# Fitting a nanobody to YoeB

How can a nanobody's loops hold a surface where greasy side chains lie among charges, histidines and exposed backbone? Covering hydrophobic groups is generally favorable, but polar groups that lose their water need new partners. This site on the putative bacterial mRNA interferase YoeB presents both kinds.

Target sequence: MNNTIFSLQVIEDLTHWSKSEPRLVKKVFELINDIHKHPFEGLGKPEGLKHQYKGFWSRRITDEHRLIYKPVSEKDILVISVHGHYDQ

Starting nanobody: QVQLQESGGGLVQAGGSLRLSCTTSGFTYHKAAMSWFRQAPGEEREFVGAIRLGIDKTDYADSVEGRFTISRDNAKNTFYLQMNSLKTEDTAVYYCARLSNFNYSILSPEEYDVWGQGTQVTVSS

Backbone model:
Amino acid sequence: MNNTIFSLQVIEDLTHWSKSEPRLVKKVFELINDIHKHPFEGLGKPEGLKHQYKGFWSRRITDEHRLIYKPVSEKDILVISVHGHYDQ
Amino acid sequence: QVQLQESGGGLVQAGGSLRLSCTTSGFTYHKAAMSWFRQAPGEEREFVGAIRLGIDKTDYADSVEGRFTISRDNAKNTFYLQMNSLKTEDTAVYYCARLSNFNYSILSPEEYDVWGQGTQVTVSS
């Protein structure tokens, strides 16, 4: 069983996008499916993060937005962000 | 455009307490961390502490650990620095700041993209 754990902030952002930017929600779930297949490679130019987020990874949703996640077991991932600082 | 505004600074005697507030406006969803820095006259800006968004984990400079506490109120778009057991060396202008990039260090002031105007804290002996 493969579980995806979302922070509350991600749930709020996806809920907002479901009305305003549904294509971004679709992209997020495509990336999540890809991460479950191969957590450190594949779609969205996977990149390991540094410093206080070492162990977390990034995948590109758009130029402005990144999916920030951490594999927390062999089967489960934690997603903590989908909304980047390019909120223009 | 995000704006940050600090408040709550003032004059306090050593051993006292003070709570600073940082209110965000221009609403933006994403921040890797919200942090406090301070700057005494003639010194560089110094990291005080941060709260990492998404996981609500806090980190503090060694000089303030155990005395200062960061918390936040999402409903008010505000985060706080509770300063206890204040010392004269805590005298400084305190700034809140936003780190938007998850791949940047919370310790490096040059990596922060939004800064408040600062609030003066003066600790008298």

All structures and binding effects here come from computation, not measurement. Numbering is sequential along each chain, with no antibody scheme, and CDR1, CDR2 and CDR3 are the binding loops. Each trial alters the best design so far and is compared with it.

## Trial 1: Asn103→Tyr

Q: Asn103 in CDR3 hydrogen-bonds to the target's Glu47 and Lys50 backbone, and lies against its Leu49 and Lys50. What does tyrosine here do to binding?

A: It is predicted to impair it severely, with no reliable bound pose. The ring probably cannot fit where the small amide makes its bonds.

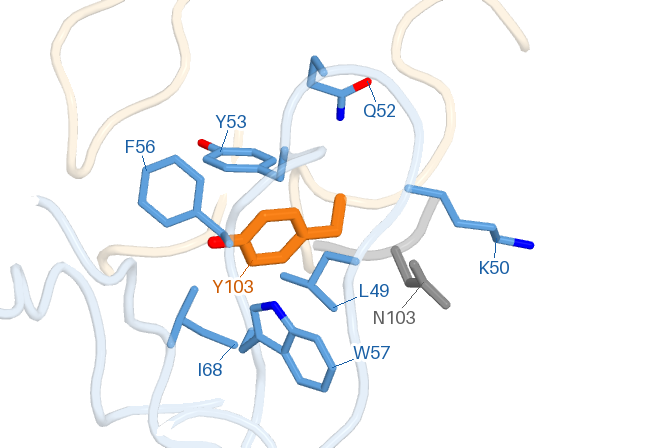
Asn103→Tyr laid onto the earlier pose, with the old side chain gray, the new one orange and target residues, including Leu49, Lys50 and Tyr53, blue. Dashes in these pictures mark polar contacts in a single prediction; a bond that most other predictions lack is treated as absent in the text.

## Trial 2: Ile55→Tyr

Q: Ile55 in CDR2 only grazes the target's Phe56 and Ile80. Could tyrosine weaken the interaction?

A: Yes, the prediction is a much weaker interaction, and no dependable pose emerges. A longer, hydroxyl-tipped side chain may be a poor match for this hydrophobic patch.

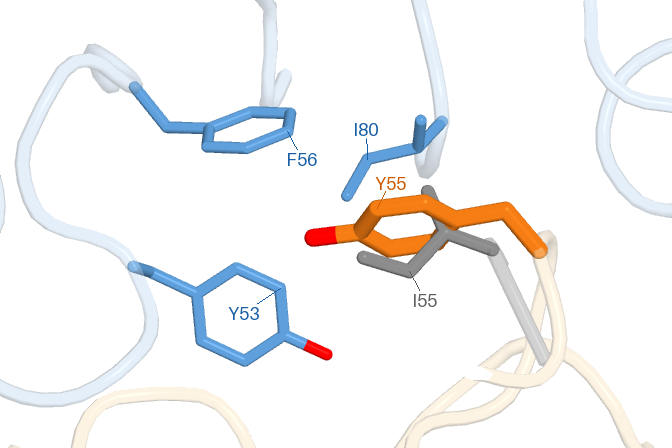
Ile55→Tyr on the earlier pose, near target Tyr53, Phe56 and Ile80.

## Trial 3: Phe102→Asn

Q: Phe102 in CDR3 nestles against the target's Tyr53, Ile68 and Ser81. Does asparagine give better affinity?

A: No, predicted affinity is far poorer, and the binder's placement is uncertain. A small polar amide presumably cannot replace the ring's hydrophobic packing.

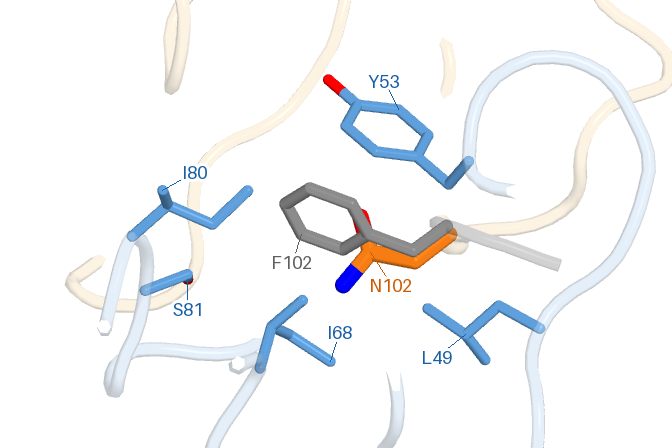
Phe102→Asn on the earlier pose, near target Tyr53, Ile68 and Ser81.

## Trial 4: Arg52→Lys

Q: Arg52 in CDR2 rests on the target's Gln52 and Tyr53 and hydrogen-bonds to that glutamine's backbone. Does lysine make the binder stick better?

A: No, modelled binding is much worse, without a trustworthy pose. Lysine keeps the positive charge, so charge alone seems insufficient here.

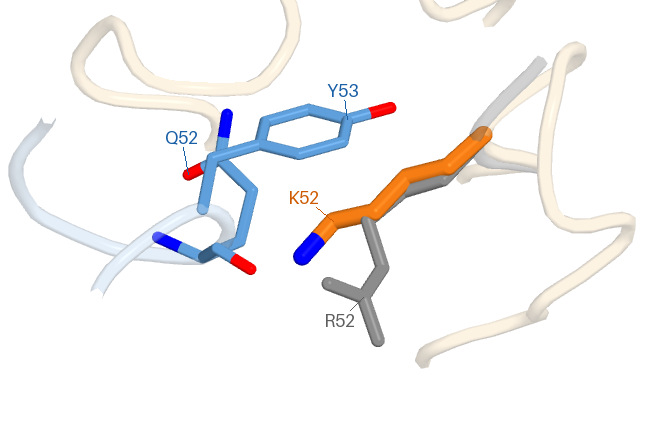
Arg52→Lys on the earlier pose, beside target Gln52 and Tyr53.

## Trial 5: Asn103→Trp

Q: The binder's Asn103 engages the target's Glu47, Leu49 and Lys50. Would tryptophan be expected to raise or lower binding?

A: Lower it, most likely by a wide margin. The complex cannot be modelled with confidence. As with tyrosine, added bulk and loss of the amide are plausible causes.

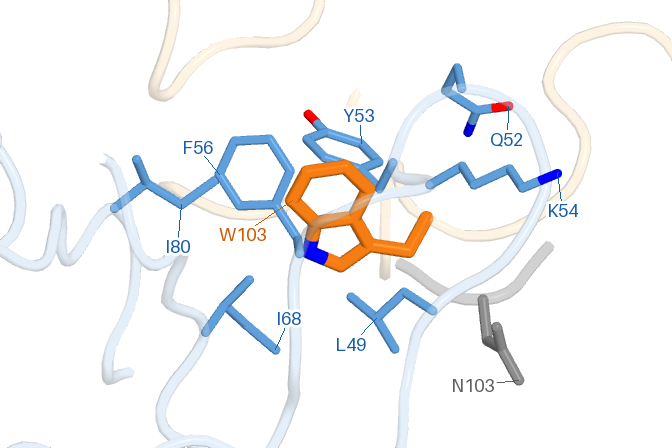
Asn103→Trp on the earlier pose, near target Leu49, Tyr53 and Phe56.

## Trial 6: Ser105→Asn

Q: Ser105 in CDR3 sits against the target's His51. How does asparagine affect binding?

A: It greatly impairs predicted binding, leaving no settled pose. The space beside the histidine may suit only a very small side chain.

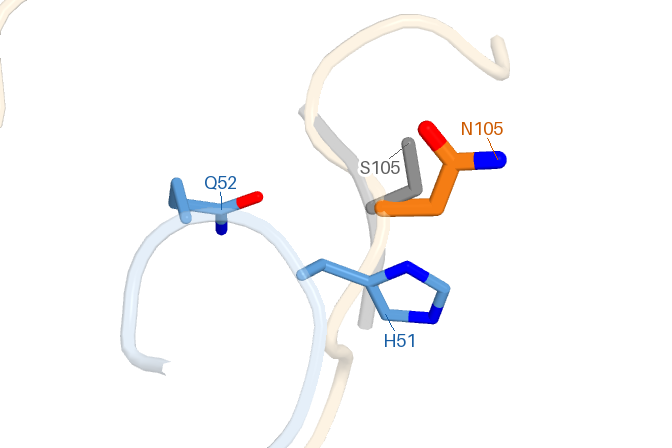
Ser105→Asn on the earlier pose, beside target His51 and Gln52.

## Trial 7: His30→Arg and Ala32→Lys

Q: In CDR1, His30 leans on the target's His83, and Ala32 makes a backbone hydrogen bond to the target's Tyr53. Could arginine at 30 and lysine at 32 weaken the interaction?

A: Yes, they are expected to weaken it sharply, and no reliable pose results. Two long, charged side chains may be hard to accommodate, though either could be responsible.

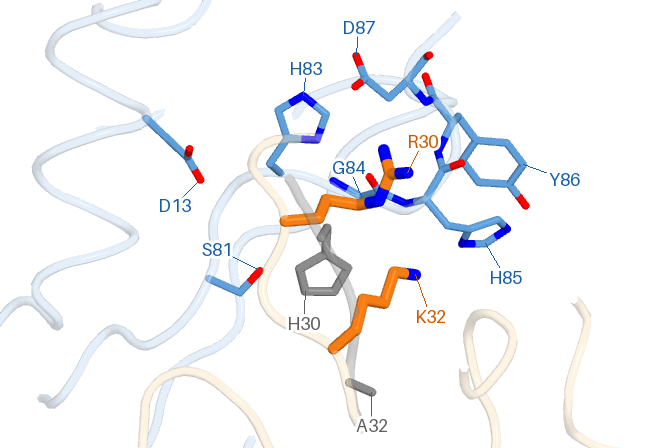
His30→Arg and Ala32→Lys on the earlier pose, near target Asp13, His83 and Tyr86.

## Trial 8: Ser100→Tyr and Phe102→Val

Q: In CDR3, Ser100 brushes the target's His85, while Phe102 meets the target's Tyr53, Ile68 and Ser81. Do tyrosine at 100 and valine at 102 give better affinity?

A: No, computed affinity is far poorer and the pose doubtful. Losing the phenylalanine ring is a likely cause, as in trial 3, but the tyrosine may contribute.

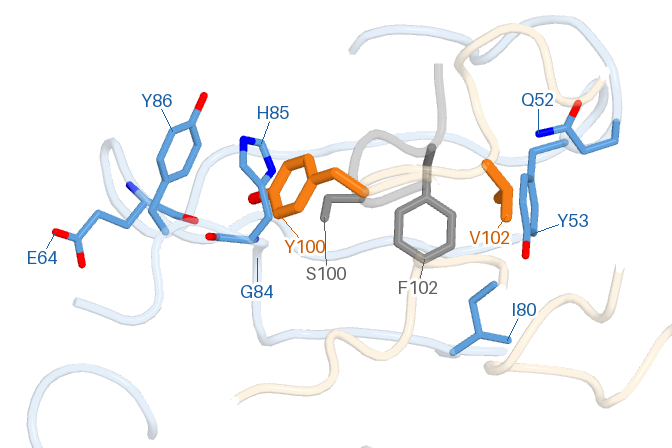
Ser100→Tyr and Phe102→Val on the earlier pose, near target Tyr53, Ile80 and His85.

## Trial 9: Gly54→Phe

Q: Gly54 in CDR2 lies just within reach of the target's Ser7 and Ile80. Does phenylalanine make the binder stick better?

A: No, predicted binding is much worse, with no convincing placement. The ring may collide with the target, or the loop may need glycine's backbone freedom.

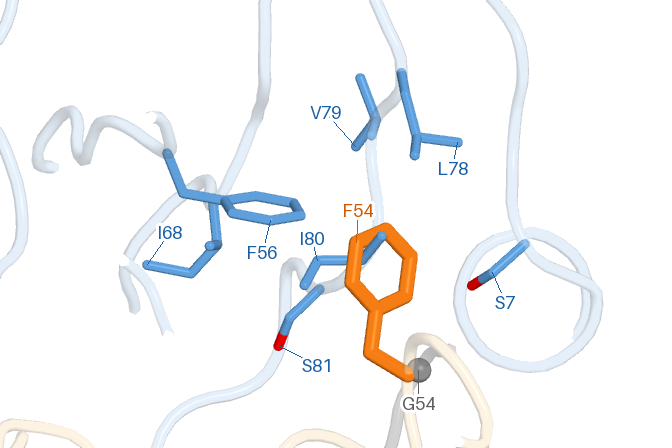
Gly54→Phe on the earlier pose, near target Ser7, Phe56 and Ile80.

## Trial 10: Tyr29→Thr and Leu53→Gly

Q: Tyr29 in CDR1 rests against the target's His83, and Leu53 in CDR2 skims the target's Tyr53. Would threonine at 29 and glycine at 53 raise or lower binding?

A: They lower predicted binding steeply and leave the pose unresolved. Lost aromatic contact or a floppier CDR2 could be responsible, and this trial cannot separate them.

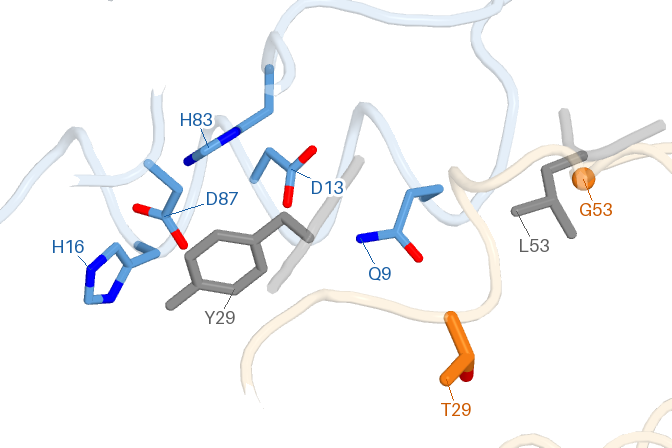
Tyr29→Thr and Leu53→Gly on the earlier pose, near target Asp13, His16 and His83.

## Trial 11: Leu99→Ile and Ile106→Val

Q: In CDR3, Leu99 scarcely reaches the target's Gln52, while Ile106 presses on it and makes a backbone hydrogen bond to it. What do isoleucine at 99 and valine at 106 do to binding?

A: They impair modelled binding badly, and no firm pose emerges. The contacts do not explain so large an effect from such conservative replacements.

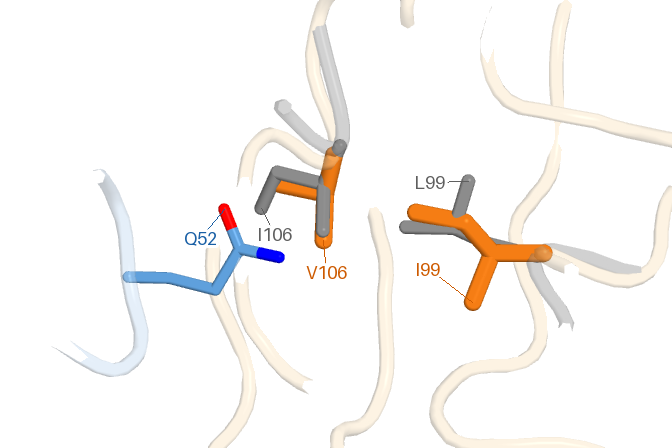
Leu99→Ile and Ile106→Val on the earlier pose, with target Gln52.

## Trial 12: Leu53→Trp and Tyr104→Ala

Q: The binder's Leu53 lightly touches the target's Tyr53, and Tyr104 in CDR3 makes a backbone hydrogen bond to the target's Gln52. Could tryptophan at 53 and alanine at 104 weaken the interaction?

A: Unlikely; they are predicted to strengthen it greatly. Both are carried forward, and this variant succeeds the starting nanobody as the best design so far. Trp53 still only skims the target's Tyr53, and Ala104 keeps the backbone bond. These contacts do not explain the gain, and neither replacement can be credited alone.

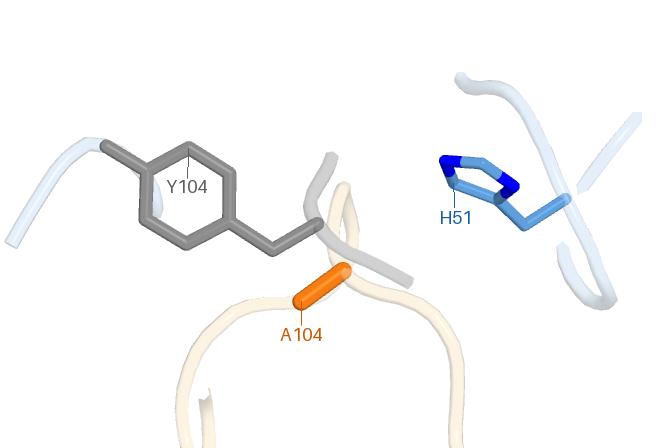
Tyr104→Ala beside target His51.

## Trial 13: Ala32→Trp

Q: The binder's Ala32 makes a backbone hydrogen bond to the target's Tyr53. Does tryptophan give better affinity than the best design so far has?

A: No, expected affinity is far poorer, and the pose is unreliable. The large indole probably prevents the close approach that this bond requires.

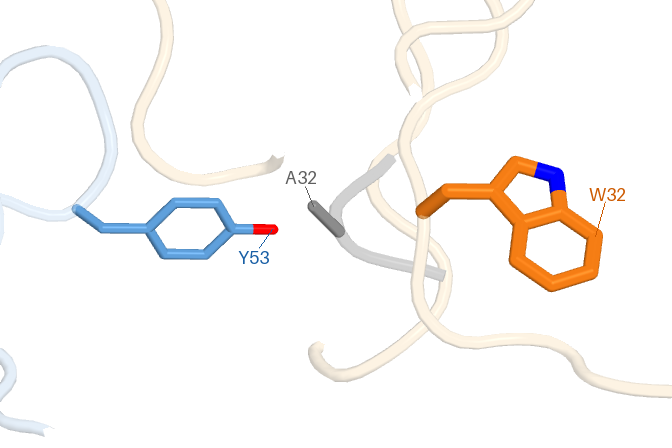
Ala32→Trp beside target Tyr53.

## Trial 14: His30→Met and Asn101→Ile

Q: The binder's His30 now contacts the target's His83 and Gly84, and Asn101 in CDR3 lies against the target's Tyr86. Do methionine at 30 and isoleucine at 101 make the binder stick better?

A: No, computed binding is much worse, with no dependable pose. One or both positions may need the shape or polarity of the original side chain.

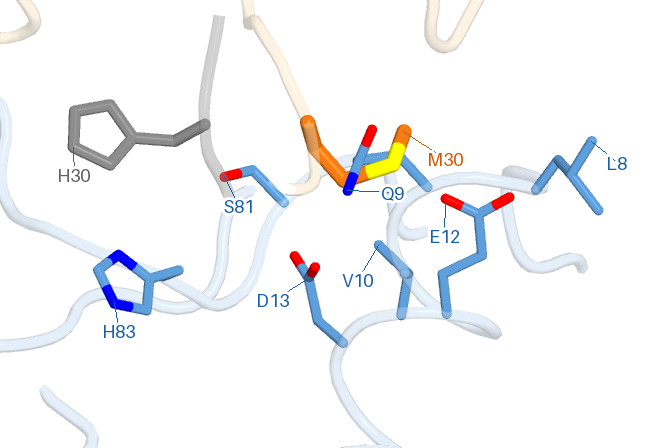
His30→Met on the earlier pose, near target Gln9, Asp13 and His83.

## Trial 15: Arg52→Leu

Q: The binder's Arg52 lies across the target's Gln52 and Tyr53, hydrogen-bonding to the glutamine's backbone. Would leucine be expected to raise or lower binding?

A: Raise it, most likely, and the replacement is carried forward. Leu52 gives up the hydrogen bond but still meets both target residues, and the binder's Ile55 settles against the target's Ile80. Compact hydrophobic packing may matter more here than the bond or the charge. That would also fit the poor result for lysine, although it was tried in the starting design.

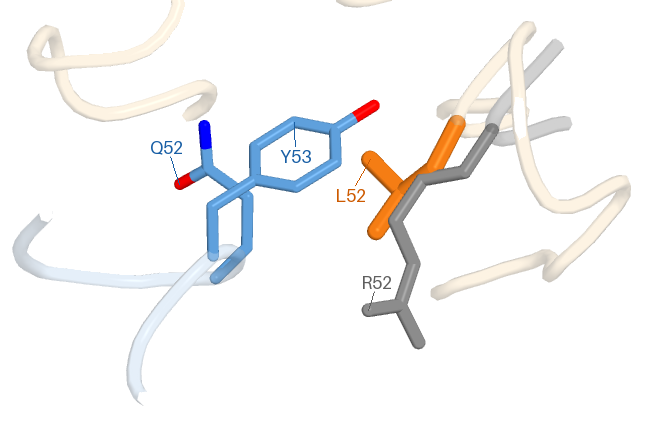
Arg52→Leu beside target Gln52 and Tyr53.

## Trial 16: Leu52→Phe

Q: The binder's Leu52 touches the target's Gln52 and Tyr53. How does phenylalanine affect binding?

A: It is predicted to impair it severely, so leucine stays. Phe52 retains only the glutamine contact. The binder's Trp53 gains a contact with the target's Gln9 and a backbone hydrogen bond to the target's Tyr53, but binder His30 loses target Gly84, and binder Ile55 loses target Ile80. The wider ring appears to shift the neighboring loops.

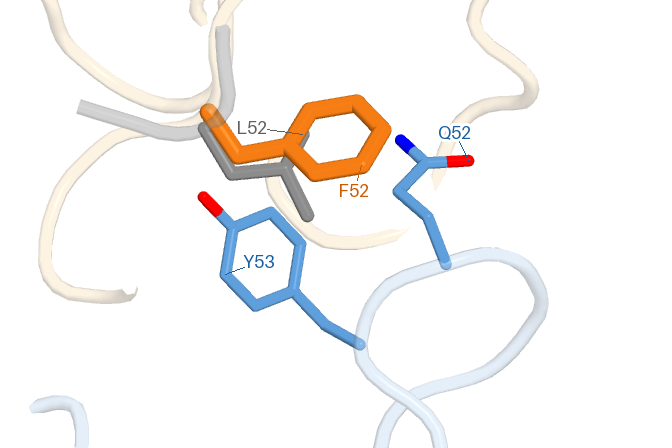
Leu52→Phe beside target Gln52 and Tyr53.

## Trial 17: Trp53→Gln and Phe102→Thr

Q: The binder's Trp53 grazes target Gln9 and Tyr53, while its Phe102 sits among target Tyr53, Ile68, Ile80 and Ser81. Could glutamine at 53 and threonine at 102 weaken the interaction?

A: Yes, the modelled interaction is far weaker, and neither is kept. Gln53 makes a backbone hydrogen bond to the target's Tyr53, but Thr102 reaches only that tyrosine, and the binder's His30 loses target His83 and Gly84. Removing the ring at 102 is a plausible cause, though the glutamine's share is unknown.

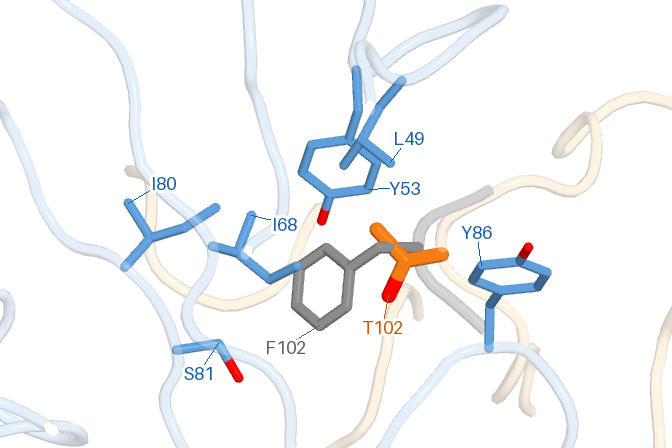
Phe102→Thr near target Tyr53, Ile68, Ile80 and Ser81.

## The resulting design

The best design overall comes from trial 15 and carries Arg52→Leu, Leu53→Trp and Tyr104→Ala. Its predicted binding is far better than the starting nanobody's, with moderate confidence in the modelled interface.

Final sequence: QVQLQESGGGLVQAGGSLRLSCTTSGFTYHKAAMSWFRQAPGEEREFVGAILWGIDKTDYADSVEGRFTISRDNAKNTFYLQMNSLKTEDTAVYYCARLSNFNASILSPEEYDVWGQGTQVTVSS

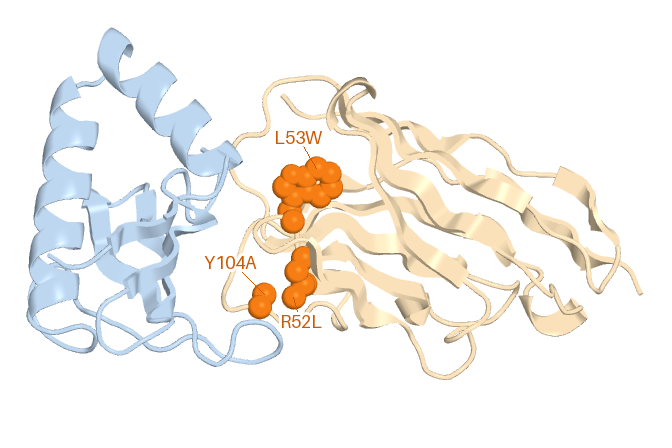
The whole final complex, with the target pale blue, the binder pale orange and the side chains that differ from the start as orange spheres.

## What this target wants from a binder

In CDR3, the predictions favor a hydrophobic ring beside a small polar amide. Phe102 covers the target's Tyr53, Ile68, Ile80 and Ser81, while Asn103 hydrogen-bonds to the target's Glu47 and Lys50 backbone. Binder residues 104 and 106 make backbone hydrogen bonds to the target's Gln52, and the small Ser105 between them fits against the target's His51.

In CDR2, they favor moderate aliphatic side chains: Leu52 on the target's Gln52 and Tyr53, and Ile55 on the target's Phe56 and Ile80, with glycine kept at 54. The binder's Trp53 and Ala104 are supported only as a pair.

In CDR1, they favor a small residue at 32, where alanine makes a backbone bond to the target's Tyr53. The binder's Tyr29 touches target Asp13, His16 and His83, hydrogen-bonding to His16. Its His30 meets target His83 and Gly84, and Asn101 from CDR3 meets target Tyr86. These three seem worth keeping, though each was changed only alongside another residue.

The predictions argue against large rings at binder positions 32, 52, 54, 55 and 103, lysine at 52, asparagine at 105, and removing the ring at 102.